Interviewer: The target is a glycosyl transferase from Hyphomicrobiales, possibly one domain of it.

Target sequence: MPDFKTWLRAPFVWRARALDRAVAGRDVPTLAVVAIFREEAPFLDEWLRFHEGVGVGHFYLYNNFSTDDFREVLAPWIARGLVTLTDWPVEVGQLPAYRHCIRRHRLDAKWMAFIDIDEFLFSPAADKVTDVLGRFAGAPAVGVFSPYFGSAGHEQRPPVPITRAFTRRSPLSKISAKTIANPRWIRAIRNVHLYKYWHGETIDTQGRPFDGDRPVLDLLRLNHYWSRSLSDLQTKIQRGDASTPVPRDSDWHFAAEKDMNAEEDTSILPVLEKVFGTAERSAATPAAR

Starting binder: MKLKELIKYLFDKYILKYFNKNKKVPYPAISAFADFQDSDDESSLGAASFLFAAEDYLSESPEGMELLDEMYDDFDDFIDDLDD

Modelled complex:
């Protein structure tokens, strides 16, 4: 006999399989990104251009109490049909936004990546992230390891893209992760890193059960430009964080940033050259303001 | 806890609570609930039929989606508590 837990889940597994068959017949993006943001107008355009370049076909963006010019930055992206913007005035609103997106849009993309505006998703082994996702189709999700990048000593943001300016990171013993998932299989989201599924579990890029103590960076990476410049970090501290209602302690943040510059890491640059190689004009990188 | 008791608990806590606020009658969820409670069997399809109808009913508004999140947390806890 199947155990009672397996039997109880069976209708949900069957629904998820039926929804996968329905999506297979639809002309939808292979990959969409889901992100919540607050006060990120200077960073949105580079982040969007990069992710479009690595194969993201749609962006579900949740505005969480922003007061800057983000609408003007997003307007051309919305007009192209690439960004769906939702105003999300919800305290501690990140997980609710992810659940809202999944419930509304689980038939509108084959995969969803749940990442932040300061995180850049790429494959060191392929031109596009979407070129490698098919390898993981037997699992509900793949976990993407996320090294922390510090300021590389920049007090002010240099007049170049984030990905060229900040080339130093923490040791890989201090690493985080985020999820690329098939949204039809998600049963529960209880943290921003790893989720629960109706069947199966998050795998690493070698097809093994995900293990945060065993970093694998061969096919997918998520560079987390945690501080940006030191002046950007100061601004971030003053504004707080969409995932927590408590302002950050500035002594803690600058101490943490020092540990994020231990090693040179330029692994994103070959992908960056492919993304922008025929369009060498990155749109003017916002100067520090 | 028996599955019928769980489904009644979820109906009372989430479906009736939301109906009392928004006044839209949840006919599919009521029908699935009544059919499940009246059956001699605790079928996984019957329980799922209620949960799918509840999901449709609650997902129409932000207030309903908040209750839906809580309902599935309770259901998920029930599933996890079945581990021996």
């Amino acid at each position: 006999m199947p155990d009672f837990k397996t039997w109880l889940r069976a209708p949900f597994v069957w629904r998820a399989r039926a929804l996968d068959r329905a999506v297979a017949g639809r002309d939808v993006p292979t990959l969409a990104v889901v992100a919540i943001f607050r006060e990120e107008a200077p960073f949105l355009d580079e982040w969007l251009r990069f992710h479009e370049g690595v194969g993201v076909g749609h962006f579900y963006l949740y505005n969480n109490f922003s007061t800057d010019d983000f609408r003007e930055v997003l307007a051309p992206w919305i007009a192209r049909g690439l960004v769906t913007l939702t105003d999300w005035p919800v305290e501690v609103g990140q997980l609710p936004a992810y659940r809202h997106c999944i419930r509304r849009h689980r038939l509108d993309a084959k995969w969803m990546a749940f990442i932040d505006i300061d995180e850049f998703l790429f494959s060191p082994a392929a031109d596009k992230v979407t070129d490698v996702l098919g390898r993981f189709a037997g699992a509900p999700a793949v976990g993407v390891f996320s090294p922390y990048f510090g300021s590389a000593g920049h007090e002010q943001r240099p007049p170049v893209p984030i990905t060229r300016a900040f080339t130093r990171r923490s040791p890989l013993s201090k690493i985080s992760a985020k999820t690329i998932a098939n949204p039809r299989w998600i049963r529960a989201i209880r943290n921003v890193h790893l989720y629960k599924y109706w069947h199966g579990e998050t795998i690493d890029t070698q097809g093994r059960p995900f293990d945060g103590d065993r970093p694998v960076l061969d096919l997918l990476r998520l560079n987390h430009y945690w501080s940006r410049s030191l002046s950007d970090l100061q601004t971030k501290i003053q504004r707080g964080d969409a995932s927590t209602p408590v302002p950050r302690d500035s002594d803690w943040h600058f101490a943490a940033e020092k540990d994020m510059n231990a090693e040179e890491d330029t692994s994103i640059l070959p992908v960056l050259e492919k993304v922008f190689g025929t369009a060498e004009r990155s749109a003017a990188t916002p100067a520090a303001r | 806890m028996k599955l019928k008791e769980l489904i009644k608990y979820l109906f009372d806590k989430y479906i009736l609570k939301y109906f009392n606020k928004n006044k839209k009658v949840p006919y599919p969820a009521i029908s699935a609930f009544a059919d499940f409670q009246d059956s001699d069997d605790e079928s996984s399809l019957g329980a799922a039929s209620f949960l799918f109808a509840a999901e449709d009913y609650l997902s129409e508004s932000p207030e309903g989606m908040e209750l839906l999140d809580e309902m599935y947390d309770d259901f998920d806890d029930f599933i996890d508590d079945l581990d021996d």

Designer: All structures and binding effects here are predicted, and none is an experimental finding.

Interviewer: If F52E goes into the binder, is the complex more or less stable?

Designer: Far less stable, the model predicts. The binder's Phe52 rests against the target's Phe12 and Arg15, and with glutamate no reliable pose emerges. A charge probably cannot replace that broad nonpolar surface.

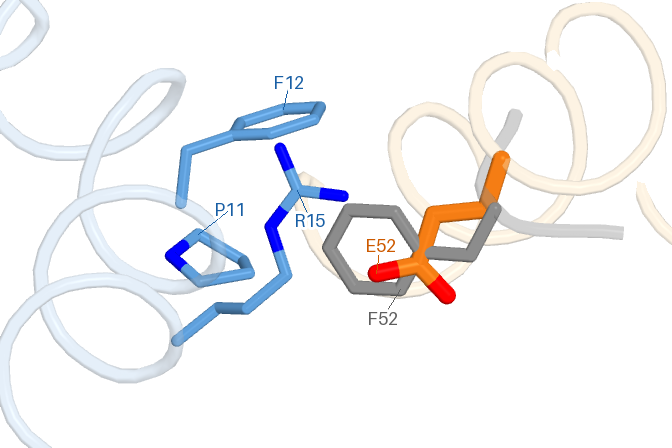
F52E near the target's Pro11, Phe12 and Arg15, with the old side chain gray, the new one orange and target residues blue. Each close-up shows one of several predicted models, with close polar atoms joined by dashes; some don't hold up in repeat predictions, and the text doesn't count them.

Interviewer: What happens to binding with L3S+F52W+L68Q+Y72F?

Designer: It is predicted to fall, and the pose becomes uncertain. Besides altering Phe52, this candidate replaces Leu3, which touches the target's Trp7 and Leu8, and Leu68, which meets its Arg103. Tyr72 makes only glancing contact. No single swap can be blamed.

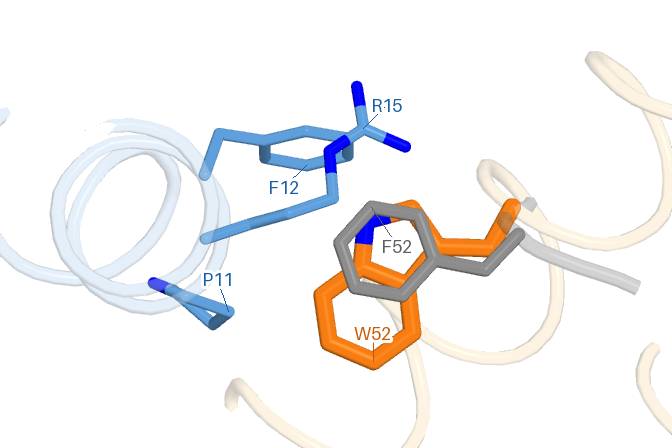
F52W with the target's Pro11, Phe12 and Arg15.

Interviewer: Would E55D help or hurt?

Designer: Hurt, by prediction. Glu55 forms salt bridges with the target's Arg15 and Arg106. Aspartate keeps the charge but yields no dependable pose, perhaps because it is one carbon too short.

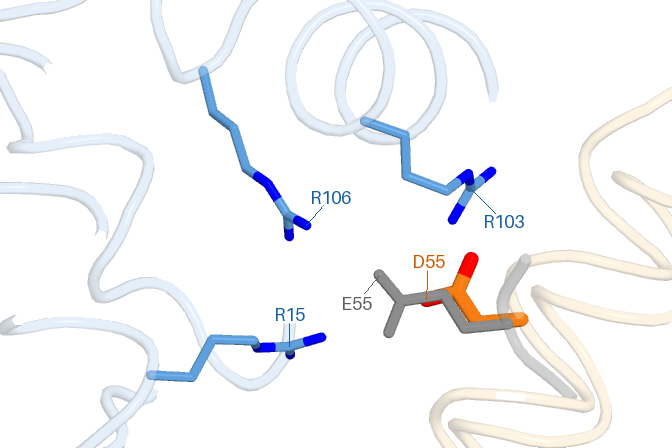
E55D with the target's Arg15, Arg103 and Arg106.

Interviewer: Would the binder bind better or worse after F78V?

Designer: Worse, the model suggests, with no trustworthy placement. Phe78 covers the target's Phe4 and Leu8, and valine may be too small to span them.

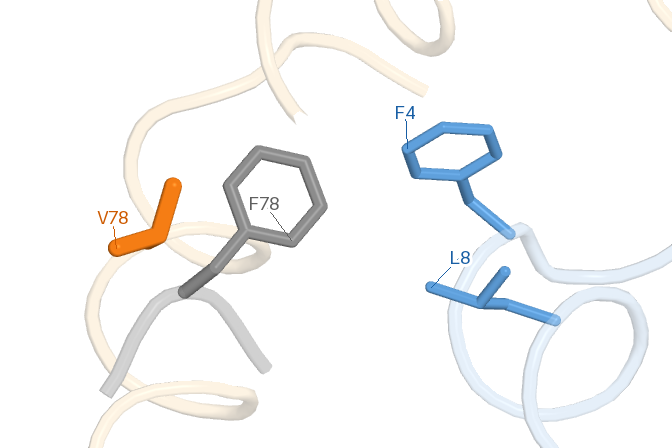
F78V with the target's Phe4 and Leu8.

Interviewer: Does it attach better after L68V+E70N?

Designer: Yes, it is predicted to, and this becomes the parent sequence. Val68 only grazes the target's Arg103, which now pairs with the binder's Glu55. Asn70 hydrogen-bonds to the target's Arg190, whereas Glu70 has no lasting partner, though the binder's Asp76 loses its bridge to that arginine. Either swap could be responsible.

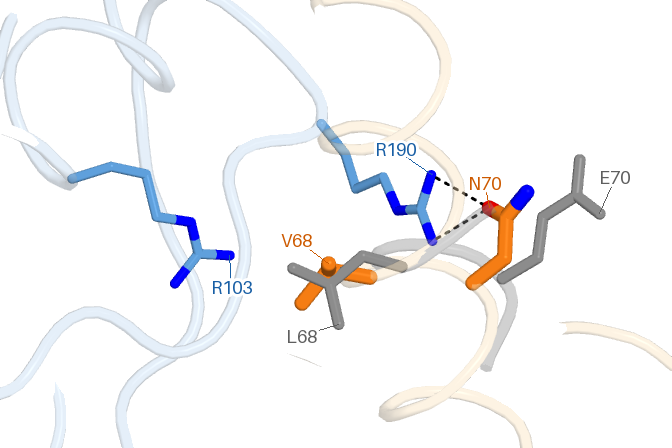
L68V+E70N with the target's Arg103 and Arg190, the old binder overlaid on the new pose.

Interviewer: With M71F+D83S, is the complex more or less stable?

Designer: Much less stable in the model, with no convincing pose. Asp83 gives up a salt bridge to the target's Lys5. Met71 has no steady target contact, but a rigid ring there might disturb the binder's own packing. The effects cannot be separated.

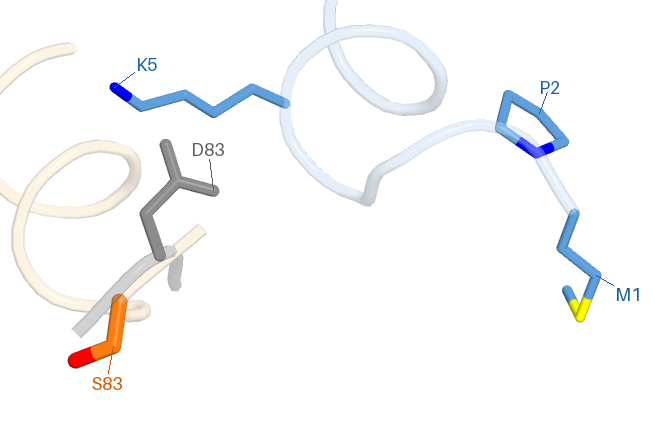
D83S with the target's Met1, Pro2 and Lys5.

Interviewer: What happens to binding with P62V?

Designer: It likely stays put, so the parent sequence stands. Pro62 touches the target's Trp88, and valine also reaches Val90 and Pro96, without predicted benefit.

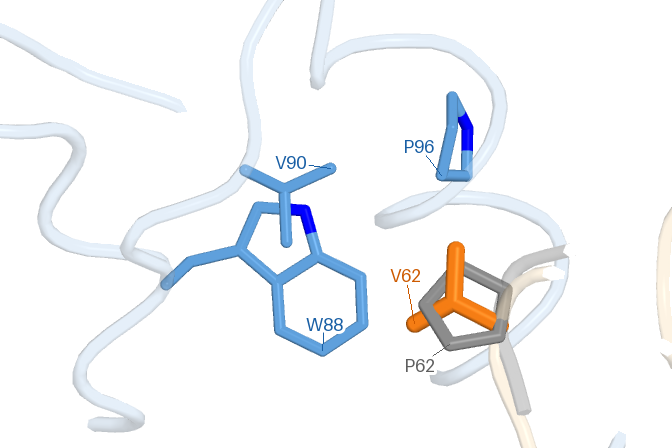
P62V with the target's Trp88, Val90 and Pro96.

Interviewer: Would S44P+D81S help or hurt?

Designer: Help, according to the prediction, and both swaps carry forward. Pro44 loses serine's hydrogen bond to the target's Trp7 backbone but lies against Trp7, Leu8 and Pro11, while the binder's Leu45 gains the target's Trp14. Position 81 has no steady contact either way. Proline plausibly suits this nonpolar patch, though its effect isn't isolated.

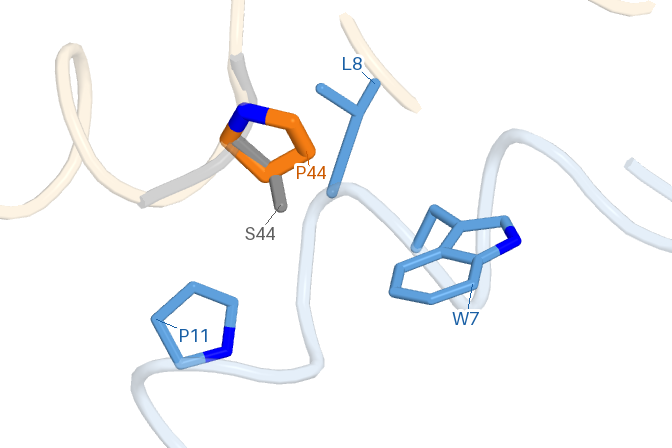
S44P with the target's Trp7, Leu8 and Pro11.

Interviewer: Is binding better or worse after P62M+M65Y?

Designer: Predicted to be worse. Met62 keeps the target's Trp88 but loses Val90. Tyr65 keeps its His100 and hydrogen-bonds to Arg104, but gives up methionine's contact with Arg99. The binder's Leu45 also leaves the target's Pro11 and Trp14. The new contacts apparently don't compensate.

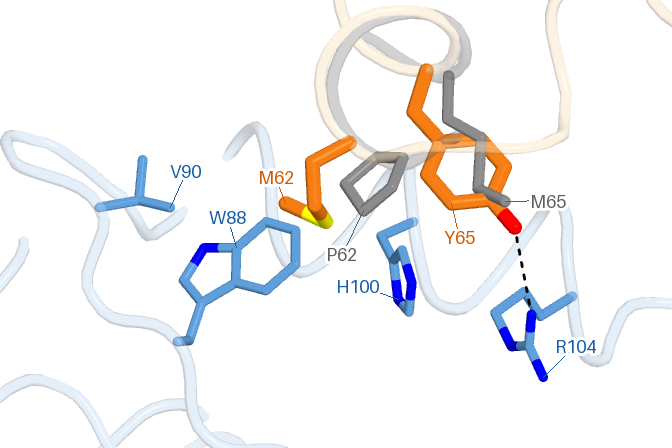
P62M+M65Y with the target's Trp88, Val90, His100 and Arg104, the old binder overlaid on the new pose.

Interviewer: Does it attach better after E55Q+F75Y?

Designer: No, less well in the model. Glu55 bridges the target's Arg15, Arg103 and Arg106, while neutral glutamine merely brushes the last two. Tyr75 stays on the target's Phe12 and adds a hydrogen bond to its Leu8 backbone. The missing charge is the likelier cause.

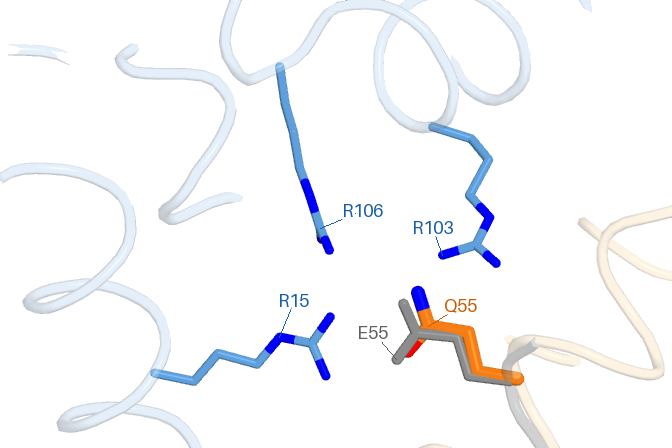
E55Q with the target's Arg15, Arg103 and Arg106.

Interviewer: With P62I+E66D+D69N+F75Y, is the complex more or less stable?

Designer: About equally stable, as computed, so none is kept. Ile62 holds only the target's Trp88, and Asp66 slips off its Arg99. Asn69 trades a salt bridge to Arg99 and hydrogen bonds to the target's Ile189 and Arg190 for one to Arg103. Tyr75 adds the target's Leu8 and Trp198. Gains and losses may cancel.

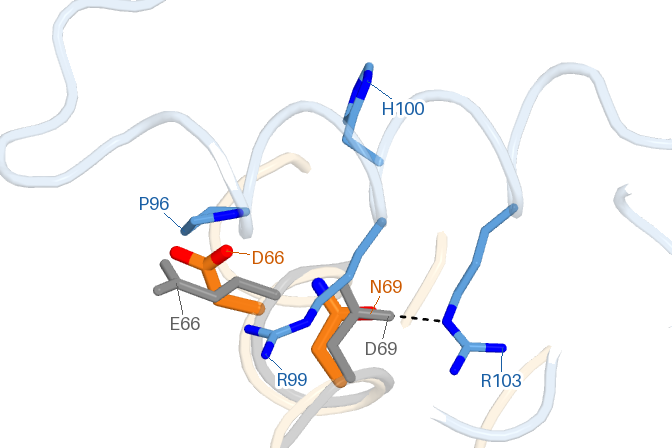
E66D+D69N with the target's Pro96, Arg99, His100 and Arg103, the old binder overlaid on the new pose.

Interviewer: What happens to binding with L6Q+F19Q+D40E+P62M?

Designer: It likely rises, giving a new parent sequence. Positions 6, 19 and 40 have no steady target contact before or after. Met62 adds the target's Pro96 to Trp88 and Val90, but valine reaches those too without benefit, so the contacts don't readily explain the gain.

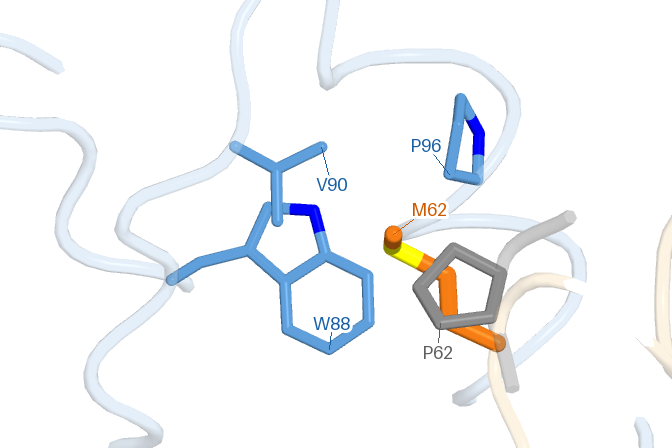
P62M with the target's Trp88, Val90 and Pro96.

Interviewer: Would F52T+E55D help or hurt?

Designer: Hurt badly, the model says, and no credible pose remains. The ring against the target's Phe12 and Arg15 goes, and the acid bridging Arg15 and Arg106 shortens, probably weakening neighboring anchors together.

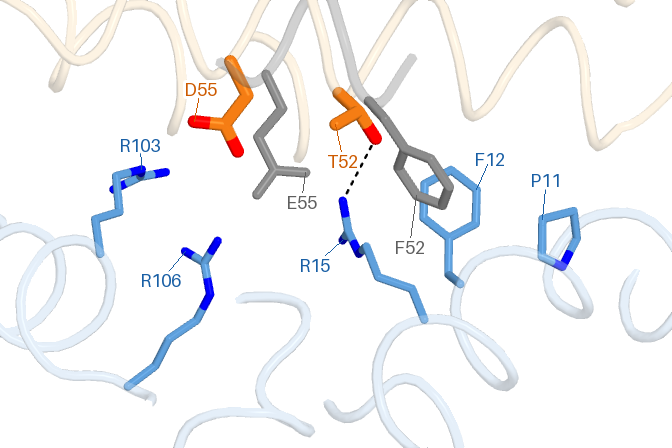
F52T+E55D with the target's Pro11, Phe12, Arg15, Arg103 and Arg106.

Interviewer: Is binding better or worse after D83P?

Designer: Better, by prediction, and it joins the parent sequence. By now Asp83 has no steady contact, and proline only skims the target's Lys5. However, the binder's Asp84 no longer sits near the target's Asp3, so a stiffer tail may avoid that repulsion.

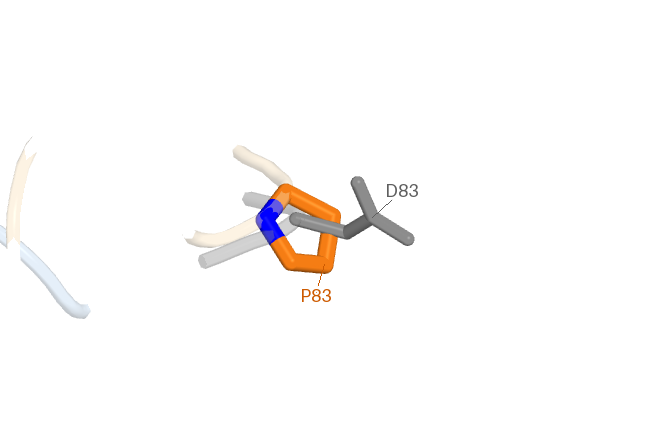
D83P, with no target residue close enough to draw.

Interviewer: Does it attach better after F52L+E66Q+Y72F+D84N?

Designer: No, it is expected to attach less well. Leu52 still meets the target's Phe12 and Arg15. Phe72 keeps its Phe12, Arg187 and Trp198, but the backbone hydrogen bond to Arg187 disappears. Gln66 loosens from the target's Arg99, and Asn84 loses the salt bridge to its Lys5. Several small losses may add up.

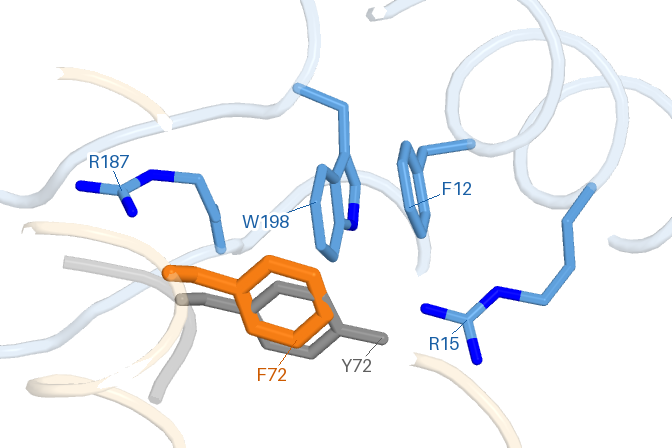
Y72F with the target's Phe12, Arg15, Arg187 and Trp198.

Interviewer: With E55V, is the complex more or less stable?

Designer: Less stable in the prediction. Valine exchanges the arginine salt bridges for contact with the target's Phe12, Trp14 and Arg15. The pose shifts, and the binder's Ala48 leaves the target's Pro11 and Phe12. Glutamate seems to keep this helix in place.

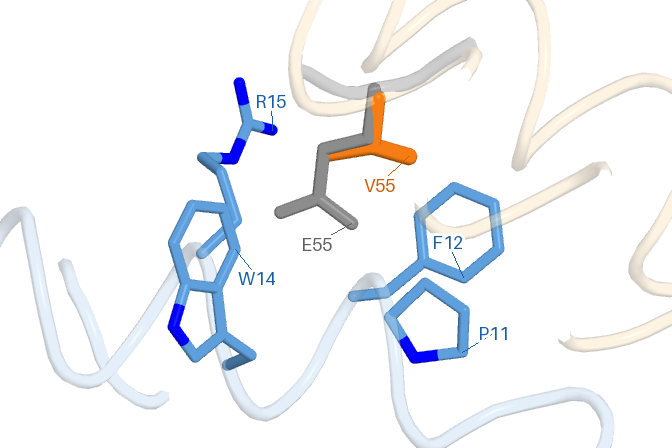
E55V with the target's Pro11, Phe12, Trp14 and Arg15, the old binder overlaid on the new pose.

Interviewer: Which candidate is best overall?

Designer: The one carrying L6Q+F19Q+D40E+S44P+P62M+L68V+E70N+D81S+D83P. It is predicted to bind far better than the start, with a confidently modelled interface.

Final binder: MKLKEQIKYLFDKYILKYQNKNKKVPYPAISAFADFQDSEDESPLGAASFLFAAEDYLSESMEGMELVDNMYDDFDDFIDSLPD

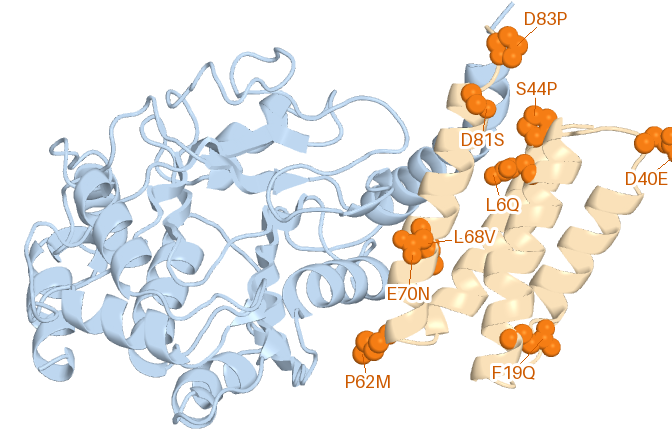
The final complex, with the target pale blue, the binder pale orange and side chains that differ from the start as orange spheres.

Interviewer: What does this target want from a binder?

Designer: The predictions favor nonpolar cover for its N-terminal helix, from Phe4 to Trp14, supplied by the binder's Pro44, Leu45, Ala48, Leu51, Phe52, Tyr72, Phe75 and Ile79. Every candidate replacing Phe52 fares worse, though only glutamate appears alone, and shrinking Phe78 is also unfavorable.

The target's basic residues favor acids. Position 55 appears to need both glutamate's charge and its length to meet Arg15, Arg103 and Arg106. The binder's Asp69, Asp73, Asp76, Asp80 and Asp84 pair with other arginines and lysines, while Asn70 hydrogen-bonds to Arg190. Position 62 tolerates several nonpolar side chains, and proline suits 83.

The predictions argue against a charge at 52, against shortening or neutralizing Glu55, and possibly against an acid near the target's Asp3.